Fitting a nanobody to a YchJ family protein

A binder at this site on a YchJ family protein from Actinomycetes faced a mixed surface. Aromatic and aliphatic side chains from helices and strands lay close to acidic and polar groups, so covering the former risked stripping water from the latter without supplying hydrogen-bond partners. All structures and binding changes described here were computed, and none was observed experimentally.

Target sequence: MSRLSSDRCPCDSGMVFGSCCEPIIRRVKNAPTAQALMRSRYSAFCVGDCEYLLYSWAPETAPDDLELDEDLRWERLEILDTSQGGLWDQFGTVSFVAHYCFVDNSQARGLQREISNFRRYEGRWVYVDGVVS

Starting nanobody sequence: QVQLQESGGGLVQAGGSLRLSCAASGSDVSKNLVTWYRQAPGKQREWVATMLPSGRKLYASSVEGRFTLSRDNAKNTVYLQMNSLKPEDTAVYYCNLLEHMVLYWGQGTQVTVSS

Predicted starting complex, target first:
Amino acid sequence: MSRLSSDRCPCDSGMVFGSCCEPIIRRVKNAPTAQALMRSRYSAFCVGDCEYLLYSWAPETAPDDLELDEDLRWERLEILDTSQGGLWDQFGTVSFVAHYCFVDNSQARGLQREISNFRRYEGRWVYVDGVVS
Amino acid sequence: QVQLQESGGGLVQAGGSLRLSCAASGSDVSKNLVTWYRQAPGKQREWVATMLPSGRKLYASSVEGRFTLSRDNAKNTVYLQMNSLKPEDTAVYYCNLLEHMVLYWGQGTQVTVSS
Repeated sequence: MSRLSSDRCPCDSGMVFGSCCEPIIRRVKNAPTAQALMRSRYSAFCVGDCEYLLYSWAPETAPDDLELDEDLRWERLEILDTSQGGLWDQFGTVSFVAHYCFVDNSQARGLQREISNFRRYEGRWVYVDGVVS
Repeated sequence: QVQLQESGGGLVQAGGSLRLSCAASGSDVSKNLVTWYRQAPGKQREWVATMLPSGRKLYASSVEGRFTLSRDNAKNTVYLQMNSLKPEDTAVYYCNLLEHMVLYWGQGTQVTVSS
């Protein structure tokens, strides 16, 4: 993990990491919306921050431990749609496509399309589960 | 806790057939992407085929028409039926499962096609 605060945020928001996902991943502030939480989790997958991924997972669905594949490189996030998930909502969904390749072969590419469910847990947004397509 | 086990590899003459299995535990093959890759010695891994949760099947052009995916939900297993095998299909075949951006790999199974 070698992402500087001045680097482009991995989540493809167009902002720098330090002004987008980094403060959320470092727990300086909570994600204000379900979309912001999704972007922060995507960025955490990109930088390999397993502790933040588990922290931002709903307790009922979180894995007991988490190991990420070192050869998997997430390249692009595309937010397709959201439903609810605003400042005052208790539930929200985010539909997205995440594109990946492998470090040892950037031509070996794929994507994951998912509709993810989010909810409040002790005042903060957390990832619950999703439908992969 | 997610684990994948490939089986069904072996030595076969060109023109022959094999069926590979990818058995999963700790995750549901019917709800996640399951993909076959292959890697020959000294070469980069190559995408072979993907089973989508919907049951839609995608194939690399090099194997389309010869390889067929299927899924047995009761056994939590994805199969790759490989027909009309060629020496160029010789490789270690790996399955993976992608569950909410977490990728799990099996150990691989060797397929060797002799001429």

Residues are numbered sequentially along each chain, without an antibody numbering scheme. In the starting model, the binder's CDR3 loop lay across the target's aromatic residues, CDR1 and CDR2 reached its C-terminal strand, and framework R45 formed salt bridges with target D71 and D104. Each candidate was made from the running best, initially this design, and compared with it. All substitutions were in the binder.

The first candidate was N32D/H100Q/L103V. N32, in CDR1, grazed target V132. In CDR3, H100 hydrogen-bonded to target R41, E114 and Y127 and rested against F45 and W57, while L103 lay against D69, L72 and F102. The variant was predicted to be strongly affinity-lowering. The binder shifted, D32 had no steady partner, Q100 kept the Y127 bond but left F45 and W57, and V103 retained only D69. Lost hydrophobic contact was a plausible cause, though no single substitution could be blamed.

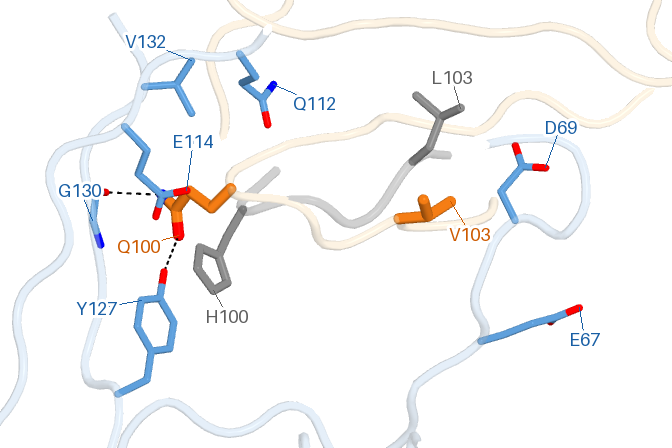
H100Q/L103V near target D69, Q112, E114 and Y127, with old side chains in gray, new ones in orange and target residues in blue. Each close-up shows one of several predicted models, with close polar atoms joined by dashes; the discussion ignores those that don't recur across predictions.

In P53T/N96S, the original CDR2 proline rested on target V132 and S133, and N96 of CDR3 brushed F102. The likely effect, according to the model, was much weaker binding. Neither replacement held a steady contact, and framework bonds to target D104 and N105 disappeared, suggesting a disturbance beyond the substituted sites.

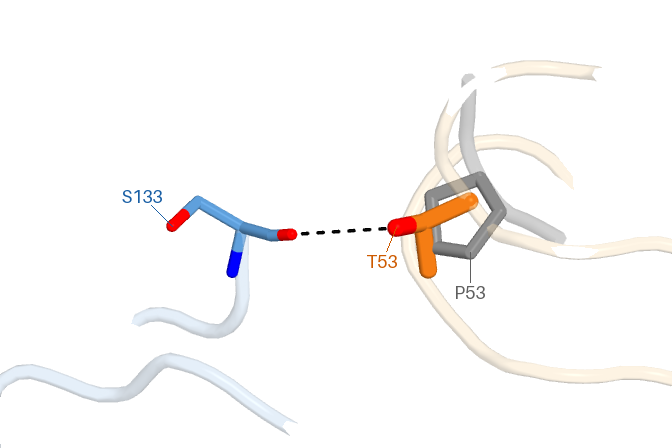
P53T near target S133, with the old binder laid onto the new pose.

L98Y replaced a CDR3 leucine that nestled against target W74, Y100 and Q112, with a backbone hydrogen bond to Q112. Against the running best, it was computed to be far worse. The binder could not be placed reliably, perhaps because a long, rigid phenol did not fit where leucine had.

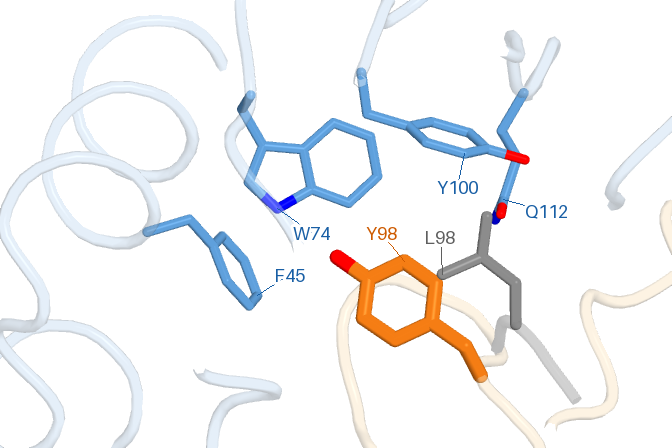
L98Y among target F45, W74, Y100 and Q112.

L103D altered the leucine lying against target D69, L72 and F102. This variant was classed as sharply lowering predicted affinity. No dependable binding geometry emerged. Aspartate would have removed hydrophobic surface and brought a negative charge beside target D69.

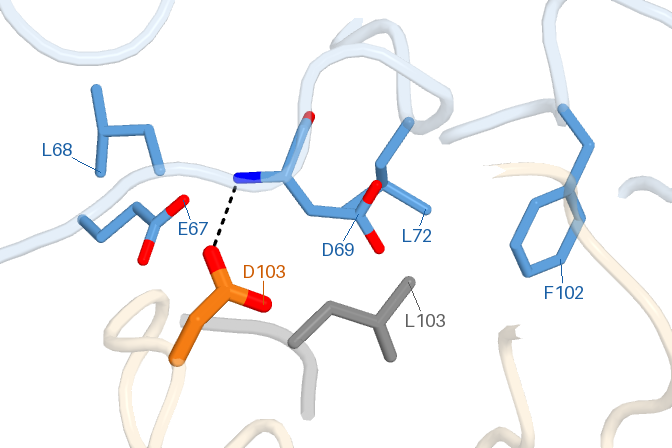
L103D beside target E67, D69, L72 and F102.

L33K/L103Y changed the same leucine together with L33 of CDR1, which touched target V132. The expected effect was much weaker binding. The position of the binder became uncertain. Either the lysine's charge or the tyrosine's bulk could have been responsible.

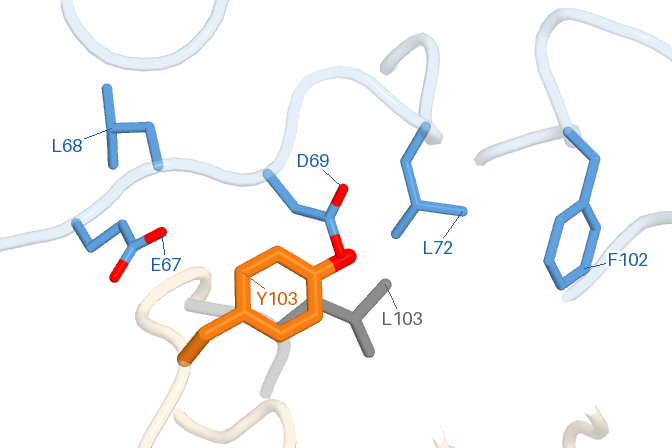
L103Y beside target D69, L72 and F102.

P53Y substituted only the proline resting on target V132 and S133. It came out far worse than the running best in the prediction. Yet tyrosine kept those contacts and added a hydrogen bond to the S133 backbone, while binder M101 lost touch with target A98. The contacts did not explain so large a penalty. Since the threonine candidate had also suffered, proline's restraint of the CDR2 backbone may have mattered.

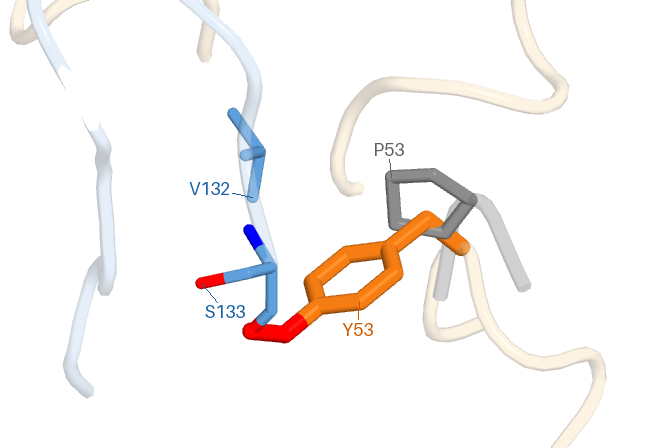
P53Y next to target V132 and S133.

E99I replaced a CDR3 glutamate that only skimmed target Q112. The model marked the variant as affinity-lowering. Isoleucine made faint contact with Q112 and V132, and the binder shifted, bringing its L33 against target Y100 and F102 while its Q44 left D104 and N105. The added hydrophobic bulk apparently found little to cover.

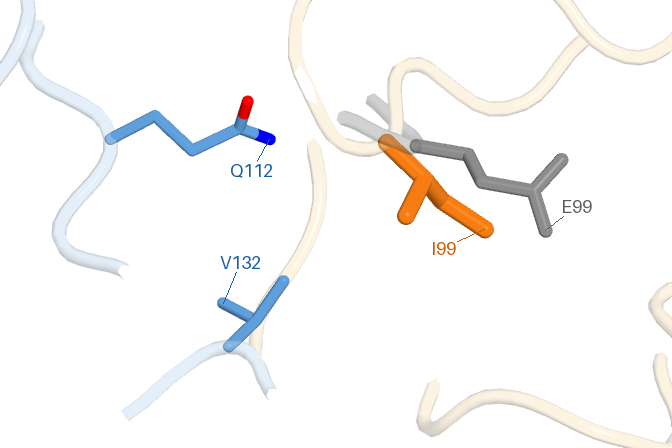
E99I near target Q112 and V132.

H100E changed the histidine that bonded to target R41, E114 and Y127 and leaned on F45 and W57. Its predicted effect was a large loss of binding. The model found no trustworthy arrangement for the complex. Glutamate, like glutamine earlier, lacked the ring, and its charge would also have been repelled by target E114.

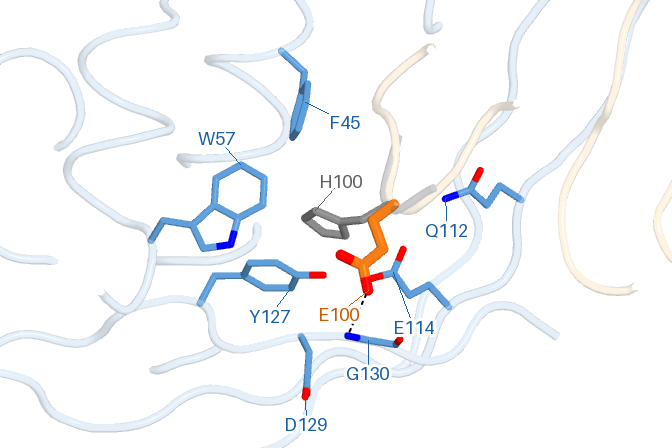
H100E among target F45, W57, E114, Y127 and D129.

M101K replaced a CDR3 methionine enclosed by target Y42, F45, W74, F96 and A98. Relative to the running best, the computed result was far worse. No convincing pose was obtained. Lysine is similarly long and flexible, but burying its charged tip in this largely nonpolar pocket was probably costly.

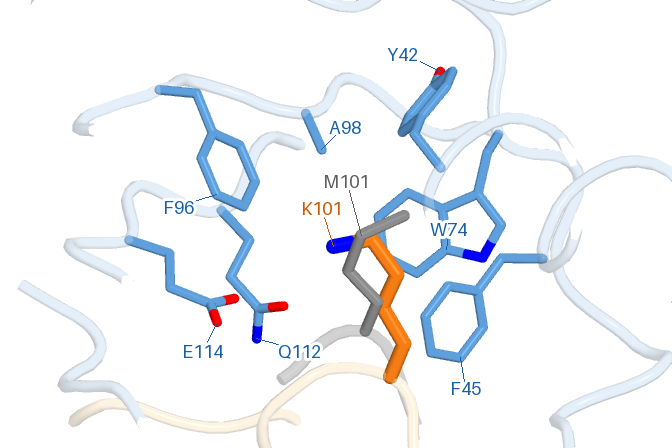
M101K among target Y42, F45, W74, F96 and A98.

N32R/L98I combined a change at the asparagine grazing target V132 with one at the leucine against W74, Y100 and Q112. The variant was modelled as strongly affinity-lowering. Its placement was again unreliable. Isoleucine branches closer to the backbone than leucine and may have fitted poorly, but the large, charged arginine was an equally possible cause.

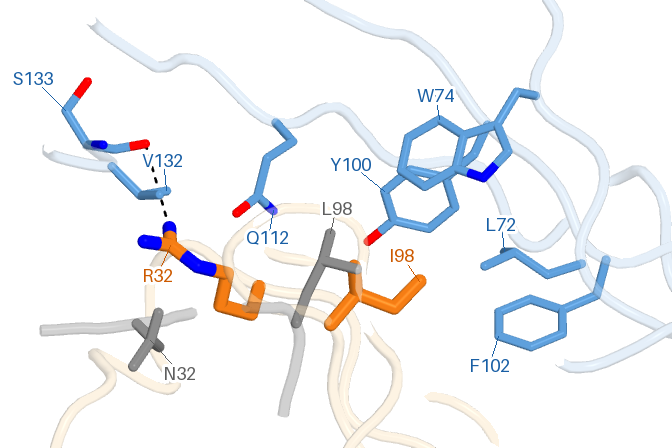
L98I and N32R with target W74, Y100, Q112 and V132.

E99N returned to the glutamate at the edge of target Q112. Binding was expected to become weaker. Asparagine touched Q112 just as lightly, and binder M101 slipped away from target A98. Neither a polar nor a bulky hydrophobic replacement had helped, and the sparse contacts gave no clear reason.

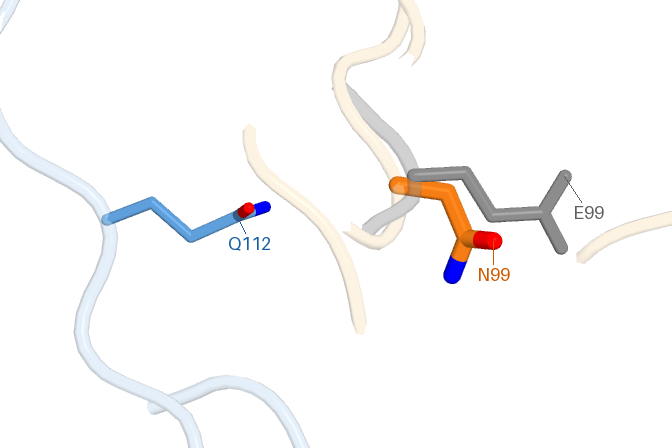
E99N near target Q112.

L33N/V102I changed the leucine on target V132 and a CDR3 valine lying against F45 and L66. The pair was predicted to bind better and became the running best. N33 hydrogen-bonded to the backbone of target L111, and I102 added W57 to the valine's contacts, although binder L98 lost its backbone bond to Q112. The extra carbon of isoleucine may have filled spare hydrophobic space, but its contribution could not be separated from that of N33.

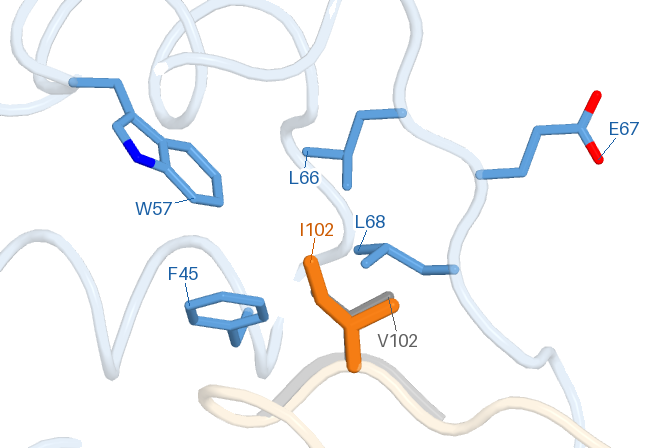
V102I against target F45, W57 and L66.

K31Y/N32S/E99A replaced marginal residues: K31 and N32 of CDR1 brushed target V132, and E99 brushed Q112. The variant was rated affinity-enhancing by the model, and all three substitutions were carried forward. Y31 lay against target V132 and S133, while S32 and A99 stayed peripheral. The binder shifted, so that its N33 bonded to target Y100 in place of L111 and its L52 met F102. A broad ring with smaller neighbors may have seated the loops more closely, though the credit belonged to the set.

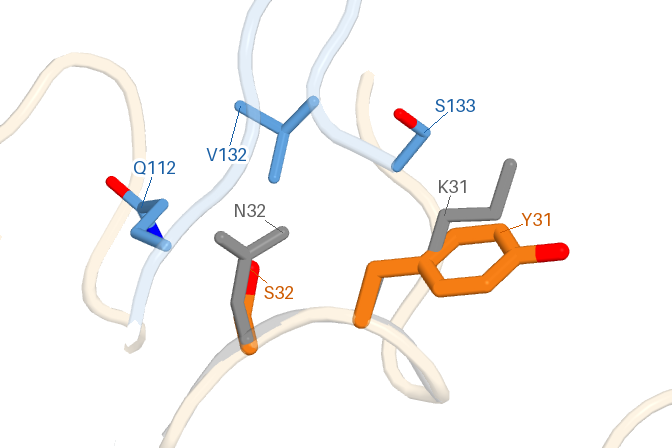
K31Y/N32S near target Q112, V132 and S133, with the old binder laid onto the new pose.

In Y31K/R56I/L98I, the outgoing tyrosine covered target V132 and S133, R56 of CDR2 just reached A108, and L98 met W74 and bonded through its backbone to Q112. The likely effect in the model was much weaker binding. The pose moved, K31 merely grazed S133, and I56 had no steady partner. I98 touched W74 and Y100 but lacked the Q112 bond. Losses at both CDR1 and CDR3 could have contributed.

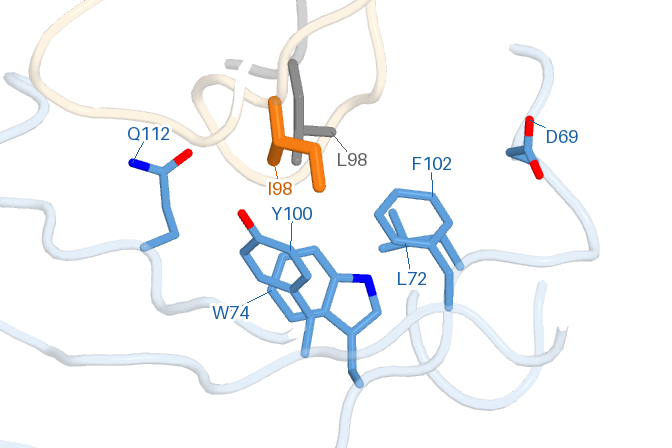
L98I among target L72, W74, Y100, F102 and Q112.

Y31D/L58F changed the tyrosine on target V132 and S133 along with a CDR2 leucine touching F102. It was computed to be worse than the running best. D31 scarcely reached V132, F58 made no lasting contact, and the binder regained several contacts from before the K31Y/N32S/E99A shift. The outgoing residues may have helped hold the newer orientation.

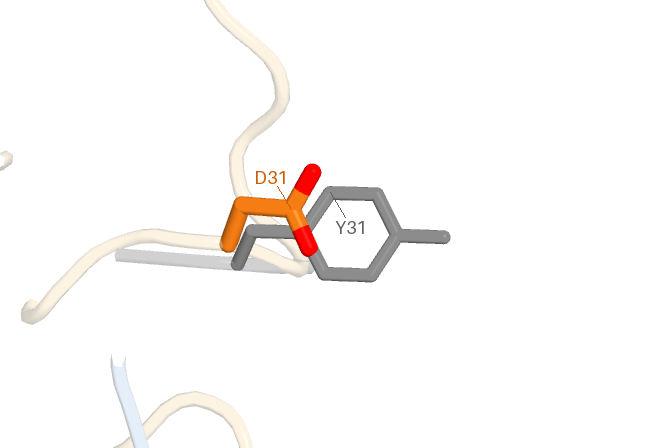
Y31D, with the old binder laid onto the new pose and no target residue close enough to be drawn.

N33P replaced the asparagine hydrogen-bonded to target Y100. The variant was predicted to be affinity-enhancing and became the running best. P33 sat against the rings of target Y100 and F102, while the binder's Y31 backbone and S32 gained hydrogen bonds to Q112. Binder L52 and L58 left F102. Proline probably offered the rings a compact nonpolar face and stiffened CDR1 in a useful shape, outweighing the lost bond.

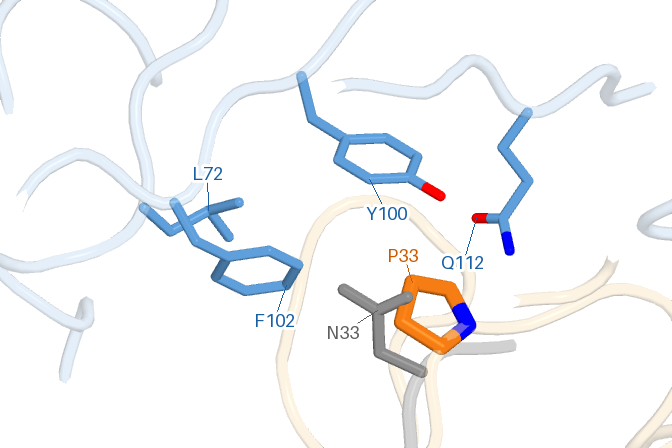
N33P with target L72, Y100, F102 and Q112.

Y31K/S32N restored the starting residues where tyrosine covered target V132 and S133 and serine bonded to Q112. The modelled effect was much weaker binding. K31 still touched V132 and S133 and N32 still bonded to Q112, but the backbone bond from position 31 was gone and P33 lost target F102. Similar partners evidently did not guarantee an equally good fit, although these changes only partly explained the size of the drop.

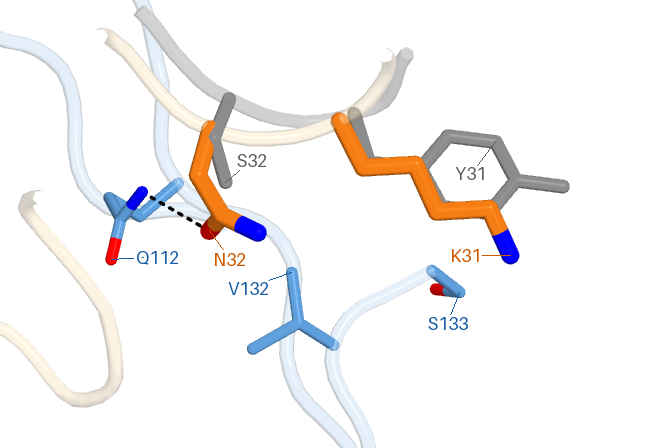
Y31K/S32N near target Q112, V132 and S133.

S32L/M101H changed the serine bonded to target Q112 and the methionine among Y42, F45, W74 and F96. Compared with the running best, its predicted binding was far worse. L32 touched V132 but could not replace the hydrogen bond, and Y31 also lost its bond to Q112. H101 stayed in the pocket, gaining A98 and losing Y42. Histidine, like lysine, may have been too polar there, though the CDR1 losses could also have been responsible.

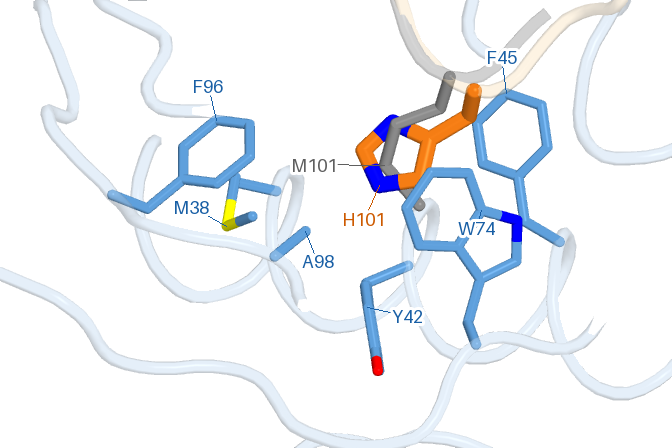
M101H among target Y42, F45, W74, F96 and A98.

The best design overall was therefore the N33P candidate, which differed from the start by K31Y/N32S/L33P/E99A/V102I. It was predicted to bind far better than the starting nanobody, and its interface was modelled with confidence.

Final nanobody sequence: QVQLQESGGGLVQAGGSLRLSCAASGSDVSYSPVTWYRQAPGKQREWVATMLPSGRKLYASSVEGRFTLSRDNAKNTVYLQMNSLKPEDTAVYYCNLLAHMILYWGQGTQVTVSS

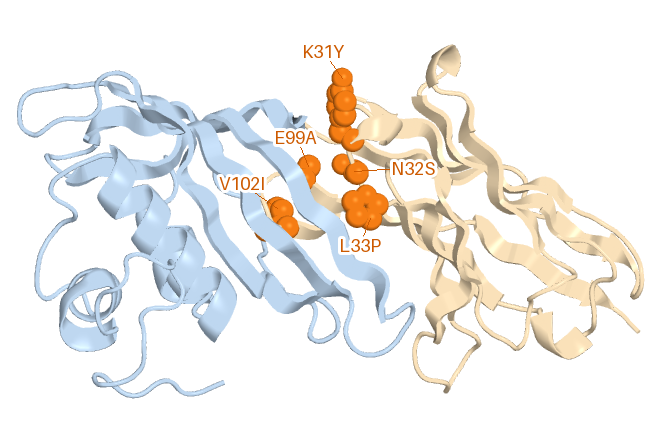
The whole final complex, with the target in pale blue, the binder in pale orange and side chains that differ from the start as orange spheres.

For this target, the predictions favored a hydrophobic CDR3 with closely matched shapes: leucine at binder position 98 against target L72, W74 and Y100, methionine at 101 among Y42, F45, W74 and F96, and isoleucine at 102 against F45 and W57. Histidine at 100, finally bonded to the target G130 backbone, and leucine at 103, beside target D69, were best left in place. In CDR1 they favored tyrosine at 31 over target V132 and S133, a small polar serine at 32 bonding to Q112, and proline at 33 against Y100 and F102. Of the retained substitutions, only that proline was tested alone, and alanine at 99 succeeded only as part of a set. Binder Y37, W47, L52 and L58 completed the interface at target N105, S106 and A108.

The predictions argued against a charge in the aromatic pocket, acidic side chains beside target D69 or E114, a bulky ring at binder position 98, and replacing the binder's P53 or Y31. An added hydrogen bond was not enough by itself. The favored design covered the target's rings with well-fitting nonpolar groups while keeping polar partners for target Q112.